Client: The target is a MarR family transcriptional regulator from Burkholderiaceae: MSLYHENFVWPLDMPGLKKLVLCYVAREARLQSSEAELTIREIAFRCGVSDSAVRTYLKELEQDGHITRLVGPGKTVVYRVNLGEAACSA

The starting antibody Fv is: VH: QVQLVQSGAEVKKPGSSVKVSCKASGYTFTDYKMEWVRQAPGQGLEWMGIIDPEDGDTDYNQRFKGRVTITADESTSTAYMELSSLRSEDTAVYYCARVNSDLSNALDLWGQGTLVTVSS VL: DIVMTQTPLSLSVTPGQPASISCRSSQSLDSEILKGTLHWYLQKPGQSPQLLIYEVSKRASGVPDRFSGSGSGTDFTLKISRVEAEDVGVYYCMQVLRLPRTFGQGTKLEIK

Structure prediction before any mutation:
């Protein structure tokens, strides 16, 4: 769990439900690696949105460079939260 | 006795489609994901996509821009790869390969390969 | 996409001599959660590829101990301590950190 990663999400300009999904992924990220091991079902349950909406938002978040999708064990996926150049410079 | 057996070689015209089958035997088909990899003559390996036969979930290499469709039939333990709108550069040997999650997603079992020749 | 670059692309080795193949990735393959996201395959002449080394350094079943792998980050190496005639073929590294999976270009090993 990482409030550090989550704090970088709040000022981003994006639709509310997409931001909520990113906030949850960022909150679940490990502090050092920025990596979160999550399932679509888990994200959907926690954010109160459909599995289909989660898949769409995660795809958009990856396309926009906010997360990187890595291969997970079994049915899980690992998401690496990208804090961007501003975070690294701060 | 654990093996992946693919369908035979095919000759296709540009603009047509091909569907290659890959029958698994000797193991529980739905326990392992399946990947498809192709190899153009004299060239290296190119990843095409992956399917989880348990639920049909897939991911594709975007280079193919929706021309590839991967499916699985649990009742026959057979995976399929269909490539549409064929071009001459699609001439290759097409492999199916089993993903072993206990080996960090290494491809521990490969089919014999299916040569698809696209010529006008 | 992660680009995998192998060197050399071709190797000619006298039997009994060592061989070394380098594989470099355009991005780090390190992960806290995912271990050993780099594998090696051997494609012998006229055959399908076969798993040789998984998780950077672990030998697949039946692979002789003259094969070893090492590396981390962006730099990985496959070594053959003493090349034998049966080792001829094309060696490929593959990253499994991200989709699409990507392979190195291949290194052709021949006997001198």
């Amino acid at each position: 769990m990482s409030l550090y990663h989550e704090n970088f999400v709040w000022p981003l300009d994006m639709p509310g439900l997409k931001k909520l999904v990113l906030c949850y992924v960022a909150r679940e990220a490990r502090l050092q690696s920025s990596e979160a091991e999550l399932t679509i079902r888990e994200i959907a349950f926690r954010c109160g949105v459909s599995d289909s909406a989660v898949r769409t938002y995660l795809k958009e978040l990856e396309q926009d460079g906010h997360i990187t999708r890595l291969v997970g064990p079994g049915k899980t996926v690992v998401y690496r939260v990208n804090l961007g150049e501003a975070a690294c410079s701060a | 006795q654990v093996q992946l057996v693919q369908s035979g070689a095919e000759v296709k015209k540009p603009g047509s489609s091909v569907k290659v089958s890959c029958k698994a035997s000797g193991y529980t088909f739905t326990d392992y994901k399946m990947e498809w990899v192709r190899q153009a003559p004299g060239q290296g390996l190119e990843w095409m996509g992956i399917i989880d036969p348990e639920d049909g979930d897939t991911d594709y290499n975007q280079r193919f821009k929706g021309r590839v469709t991967i499916t699985a039939d649990e009742s026959t333990s057979t995976a399929y790869m269909e490539l549409s709108s064929l071009r001459s550069e699609d001439t290759a040997v097409y492999y199916c390969a089993r993903v072993n999650s206990d080996l960090s997603n290494a491809l521990d079992l490969w089919g014999q390969g299916t040569l698809v020749t696209v010529s006008s | 996409d992660i680009v995998m670059t192998q060197t050399p692309l071709s190797l000619s080795v006298t039997p009994g001599q060592p061989a070394s193949i380098s594989c470099r990735s355009s991005q780090s393959l390190d992960s806290e959660i995912l271990k050993g996201t780099l594998h090696w395959y051997l494609q012998k002449p006229g055959q399908s590829p076969q798993l040789l080394i998984y998780e950077v350094s672990k030998r697949a079943s039946g692979v002789p101990d003259r094969f070893s792998g090492s590396g981390s980050g962006t730099d990985f190496t496959l070594k053959i301590s003493r090349v034998e005639a049966e080792d001829v073929g094309v060696y490929y590294c593959m990253q499994v950190l991200r989709l699409p999976r990507t392979f190195g270009q291949g290194t052709k090993l021949e006997i001198k």

Consultant: All structures and binding effects here are computed predictions, not experimental measurements.

Client: Numbering sequentially along the heavy chain (HC), light chain (LC) and target, the first design is HC D59R in CDR-H2. The aspartate forms a salt bridge with target R69. Is the substitution predicted to damage binding?

Consultant: It is; predicted binding suffers, so the starting design remains the parent, the best so far. The arginine pairs with target E62 but sits against the positive target R69, and LC R98 loses its own bridge to E62. Repulsion and competition probably outweigh the new pairing.

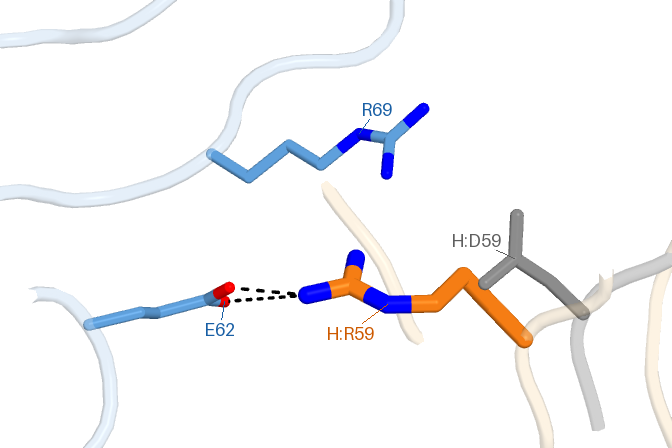
HC D59R near target E62 and R69, with the old side chain gray, the new one orange and target residues blue. Here and below, any dashes link polar atoms that lie close in one sampled model; the text counts only contacts that most of the models share.

Client: In CDR-L3, LC L97 rests on target L70 and makes a backbone-to-backbone hydrogen bond with target V71, which LC R101 also touches. How would you classify the effect of LC L97F with R101M?

Consultant: Predicted binding increases, and this becomes the parent. Both new residues keep those contacts. Uncharged methionine may suit the hydrophobic valine better than arginine does, but neither substitution can take the credit alone.

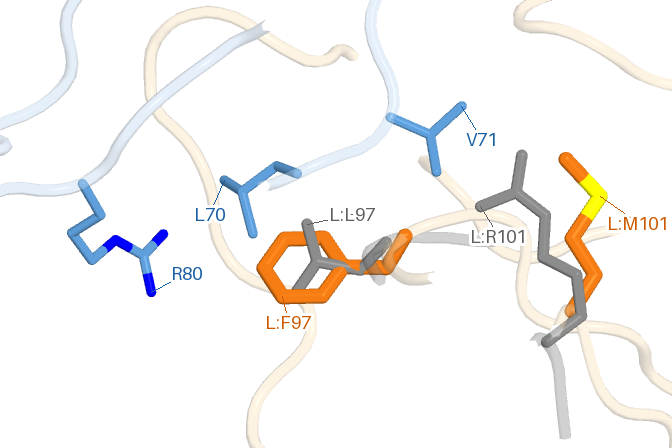
LC L97F and R101M with target L70, V71 and R80.

Client: HC D59 now only grazes target R69. LC I33, in CDR-L1, lies against target R30, E35, A36, E37 and V78, with a backbone hydrogen bond to E35. Does the antibody bind better with HC D59R and LC I33M?

Consultant: No, it is predicted to bind worse, and the parent stays. Methionine reproduces the isoleucine's contacts, while arginine again brings positive charge close to target R69, the likelier cause.

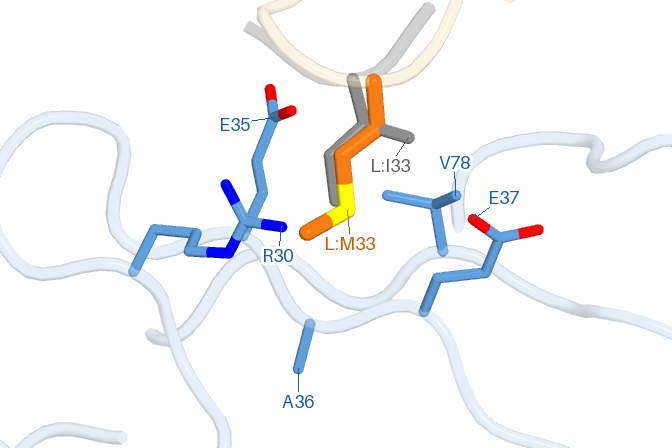
LC I33M among target R30, E35, A36, E37 and V78.

Client: LC F97 contacts target L70 and V71, and LC R98 leans on target T68 and L70. Is a design with LC F97L and R98E a stronger binder than the parent?

Consultant: No, it is modelled as weaker, so the pair is dropped. Both positions keep their partners, and the backbone hydrogen bond survives, so the contacts don't explain the loss.

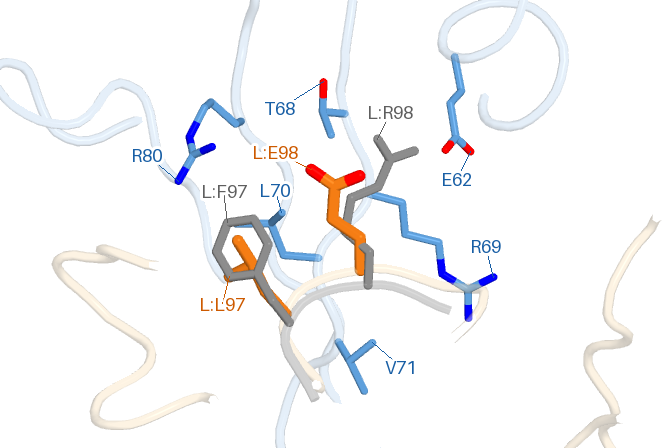
LC F97L and R98E with target E62, T68, R69, L70, V71 and R80.

Client: Take LC I33M alone, replacing the isoleucine that sits among target R30, E35, A36, E37 and V78. Does this design bind more tightly than the parent?

Consultant: No, about as tightly in the prediction, and isoleucine stays. Methionine covers the same residues and keeps the backbone bond, apparently adding nothing here. That also points to HC D59R as the liability when the two are combined.

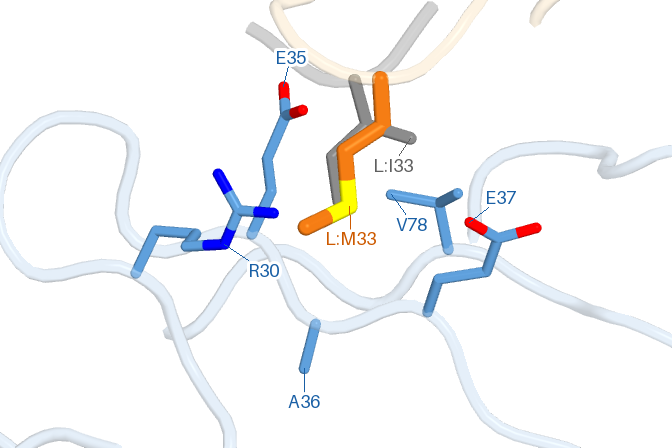
LC I33M beside target R30, E35, A36, E37 and V78.

Client: LC L99 and M101, both in CDR-L3, touch target V71. True or false: LC L99I with M101V strengthens binding.

Consultant: False; computed binding gets weaker, and neither is kept. LC I99 still meets target V71, but LC V101 has no lasting contact with the target. Valine is probably too short to span the gap that methionine fills, though the isoleucine may contribute to the loss.

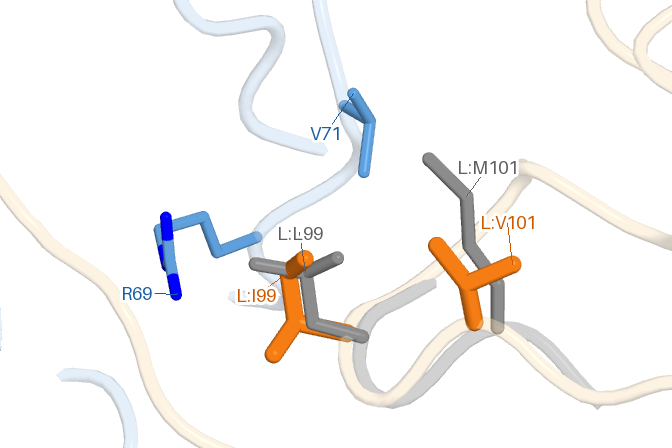
LC L99I and M101V with target R69 and V71.

Client: Next come LC F97L, R98V and L99E together. On the target, the phenylalanine contacts L70 and V71, the arginine T68 and L70, and the leucine V71. Do these substitutions damage binding?

Consultant: They don't; predicted binding improves, and all three enter the parent. LC E99 forms a salt bridge with target R69 while still resting on V71. LC L97 keeps the phenylalanine's contacts, and LC V98 touches only target T68. Elsewhere, LC L34 gains target G72 and LC I33 loses target A36. The new charge pair is a plausible contributor, but this design doesn't isolate it.

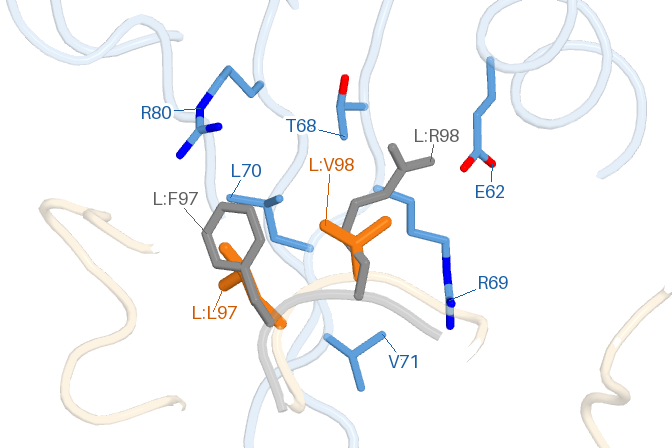
LC F97L and R98V with target E62, T68, R69, L70, V71 and R80.

Client: LC M101 still lies against target V71. Classify the effect of LC M101Y on binding: increased, decreased or unchanged?

Consultant: Decreased, according to the prediction, so methionine stays. Tyrosine hardly reaches target V71 despite its size. Its rigid ring probably cannot settle where the flexible methionine does, suggesting that shape matters more than bulk here.

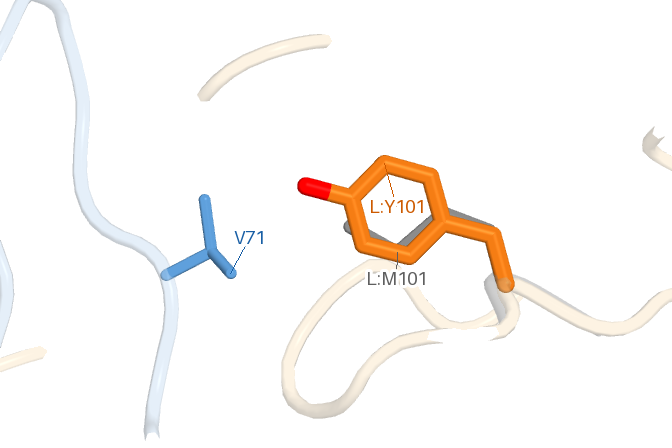
LC M101Y beside target V71.

Client: LC S31 hydrogen-bonds to target E35, LC L97 contacts target L70 and V71, and LC V98 sits on target T68. Does the antibody bind better with LC S31Y, L97I and V98Q?

Consultant: No, modelled binding is worse, and the parent stands. Tyrosine trades the hydrogen bond for packing against target E35 and L70. Isoleucine keeps the leucine's contacts, while glutamine only brushes target T68, R69 and L70. LC D30 also loses its backbone bond to target R80, and LC E32 comes near the like-charged target E35. The lost hydrogen bonds and looser packing on target T68 could each be responsible.

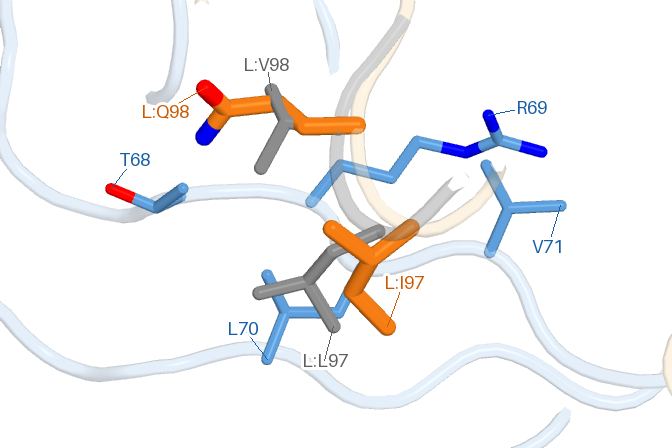
LC L97I and V98Q along target T68, R69, L70 and V71.

Client: Consider LC D30Y, E32P and L34H in CDR-L1. The aspartate's backbone bonds to target R80. The glutamate has a salt bridge to target R30, a hydrogen bond to target S33 and a backbone bond to target E35. The leucine nestles against target L70, G72 and V78. Is this a stronger binder than the parent?

Consultant: No, it is predicted to be far weaker and is discarded. No reliable bound arrangement emerges, so new contacts can't be described. Proline lacks both the charge and the backbone NH of glutamate, and histidine is more polar than leucine. Either could unsettle this loop, but the blame can't be divided among the three.

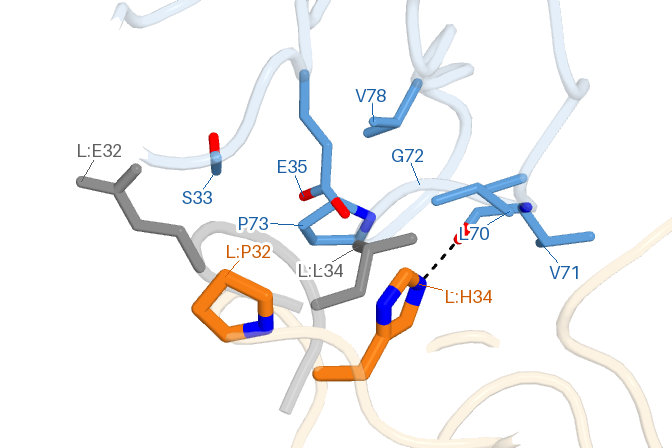
LC E32P and L34H with target S33, E35, L70, V71, G72, P73 and V78.

Client: In the current parent, LC I33 touches target R30, E35 and V78, with its backbone bond to E35. Does the LC I33E design bind more tightly?

Consultant: No, less tightly in the model, so it isn't carried forward. Glutamate gains a salt bridge with target R30 and keeps the backbone bond and the V78 contact, but it lies near the negative target E37. Repulsion and reduced hydrophobic packing probably cost more than the bridge returns.

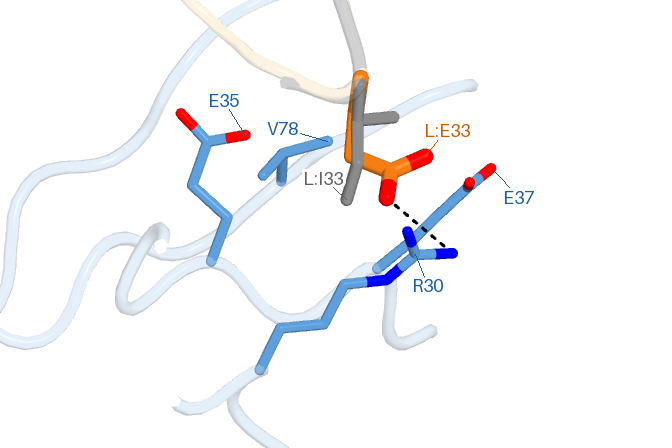
LC I33E among target R30, E35, E37 and V78.

Client: Start again from that isoleucine, on target R30, E35 and V78. True or false: LC I33M strengthens binding in this parent.

Consultant: True, predicted binding improves, making this the new parent. Methionine keeps those contacts and adds target A36 and E37, although LC E32 moves near the like-charged target E35 and HC E54 loses a salt bridge to target K75. In the earlier parent, where this substitution is neutral, isoleucine already reaches target A36 and E37. Methionine seems to help when there is missing packing to restore.

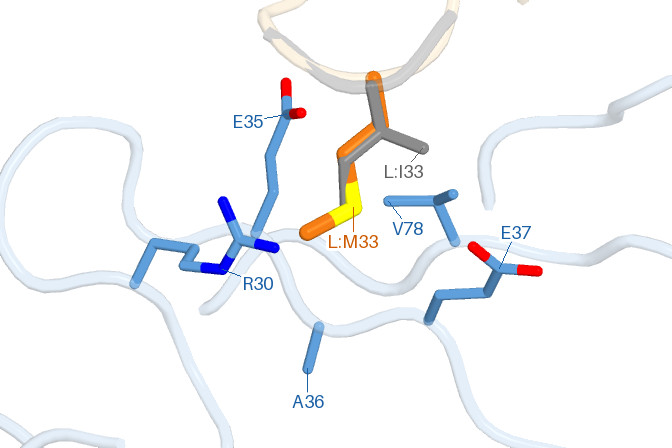
LC I33M with target R30, E35, A36, E37 and V78.

Client: LC D30 hydrogen-bonds through its backbone to target R80. Assess whether LC D30E damages binding.

Consultant: It doesn't; computed binding is essentially stable, and the parent keeps aspartate. Glutamate makes the same bond. Because that contact uses the main chain, a longer side chain of the same charge probably matters little.

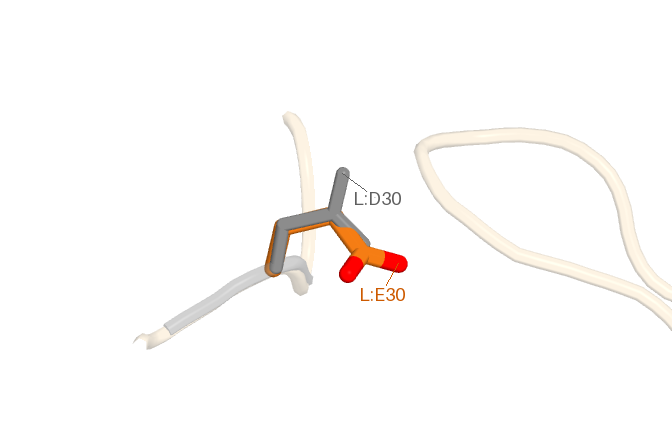
LC D30E, with no target residue near enough to be drawn.

Client: HC D59 is only in glancing contact with target R69, while LC L97 meets target L70 and V71. How do you classify HC D59I with LC L97F?

Consultant: Predicted binding decreases, and both are dropped. Isoleucine also just skims target R69, and phenylalanine keeps the packing and backbone bond, so the contacts offer no clear explanation. Removing a negative charge near that arginine may matter, but the phenylalanine can't be excluded.

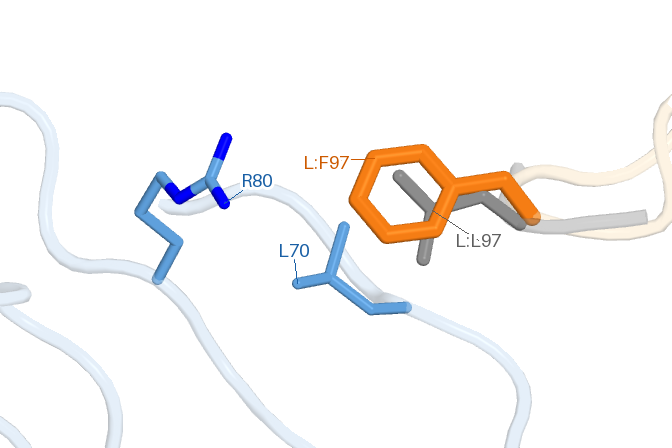
LC L97F with target L70 and R80.

Client: HC K33 in CDR-H1 and HC N105 in CDR-H3 hydrogen-bond to the backbones of target G74 and G72, respectively, and LC M101 rests on target V71. Is binding better with HC K33E, HC N105L and LC M101L?

Consultant: No, it is predicted to be far worse, and the parent is unchanged. HC E33 makes no stable contact, HC L105 lies against target V71, G72 and P73 without the hydrogen bond, and LC L101 scarcely meets V71. Neither new HC side chain can ordinarily donate a hydrogen bond to a backbone carbonyl. Losing those bonds along with the methionine's packing probably explains the drop, though their shares are unknown.

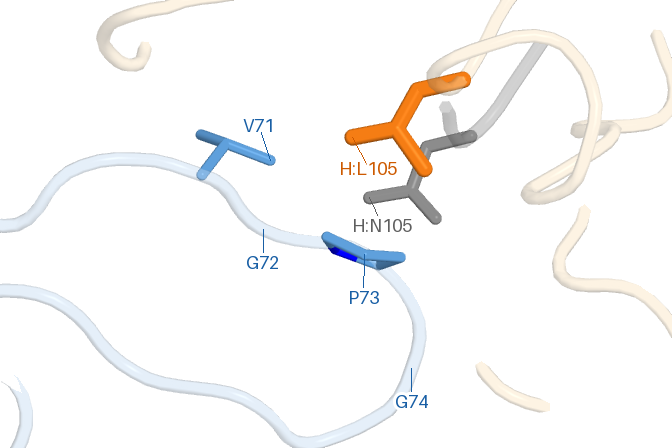
HC N105L beside target V71, G72, P73 and G74.

Client: LC V98 sits against target T68. Is the LC V98R design, which restores the starting residue, a stronger binder than the parent?

Consultant: No, it is modelled as weaker, so valine stays. Arginine still touches target T68, and HC E54 even regains its bridge to target K75, so the contacts don't account for the result. This single substitution does show that the predictions prefer valine to arginine in this parent.

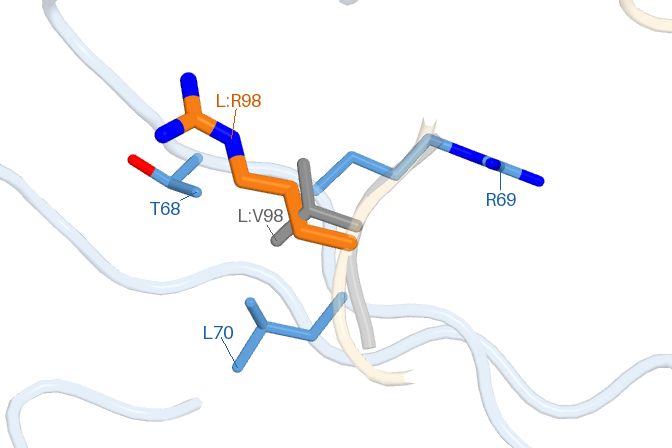
LC V98R with target T68, R69 and L70.

Client: Which design is best overall?

Consultant: The one carrying LC I33M, R98V, L99E and R101M. It has a confidently modelled interface and is predicted to bind far better than the start: VH: QVQLVQSGAEVKKPGSSVKVSCKASGYTFTDYKMEWVRQAPGQGLEWMGIIDPEDGDTDYNQRFKGRVTITADESTSTAYMELSSLRSEDTAVYYCARVNSDLSNALDLWGQGTLVTVSS VL: DIVMTQTPLSLSVTPGQPASISCRSSQSLDSEMLKGTLHWYLQKPGQSPQLLIYEVSKRASGVPDRFSGSGSGTDFTLKISRVEAEDVGVYYCMQVLVEPMTFGQGTKLEIK

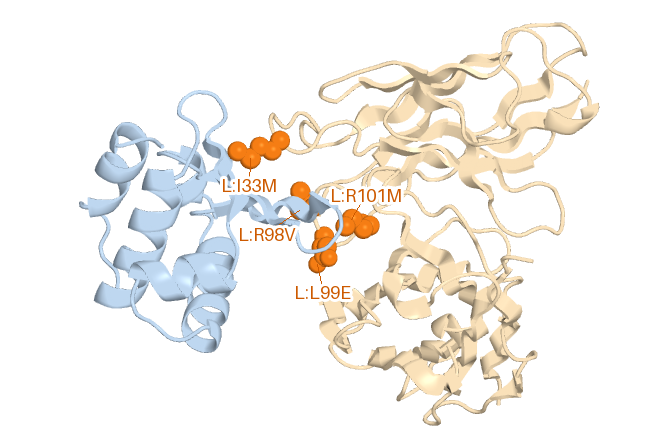
The whole final complex, with the target pale blue, the antibody pale orange and side chains that differ from the start as orange spheres.

Client: What does this target want from a binder?

Consultant: The predictions favor backbone hydrogen bonds and hydrophobic packing along its strands, with acidic residues meeting nearby basic ones. In CDR-L1, that means the LC D30 backbone on target R80, a small hydrogen-bonding LC S31 at target E35, and an acidic LC E32 at target R30. Hydrophobic LC M33 and L34 both cover target V78.

In CDR-L3, they favor LC L97 on target L70 with its backbone bond to V71, a compact LC V98 on target T68, an acidic LC E99 at target R69, and a flexible, nonpolar LC M101 on target V71. The donors HC K33 and N105 hold the backbone of target G74 and G72, HC S101 touches target P73, and HC D52 and D55 pair with target K75.

They disfavor arginine at HC 59 or LC 98, glutamate at LC 33 and tyrosine at LC 101. The largest predicted losses come from combined substitutions at the hydrogen-bonding and packing residues of CDR-L1, or at those facing target V71 to G74, so the predictions favor preserving both sets of contacts.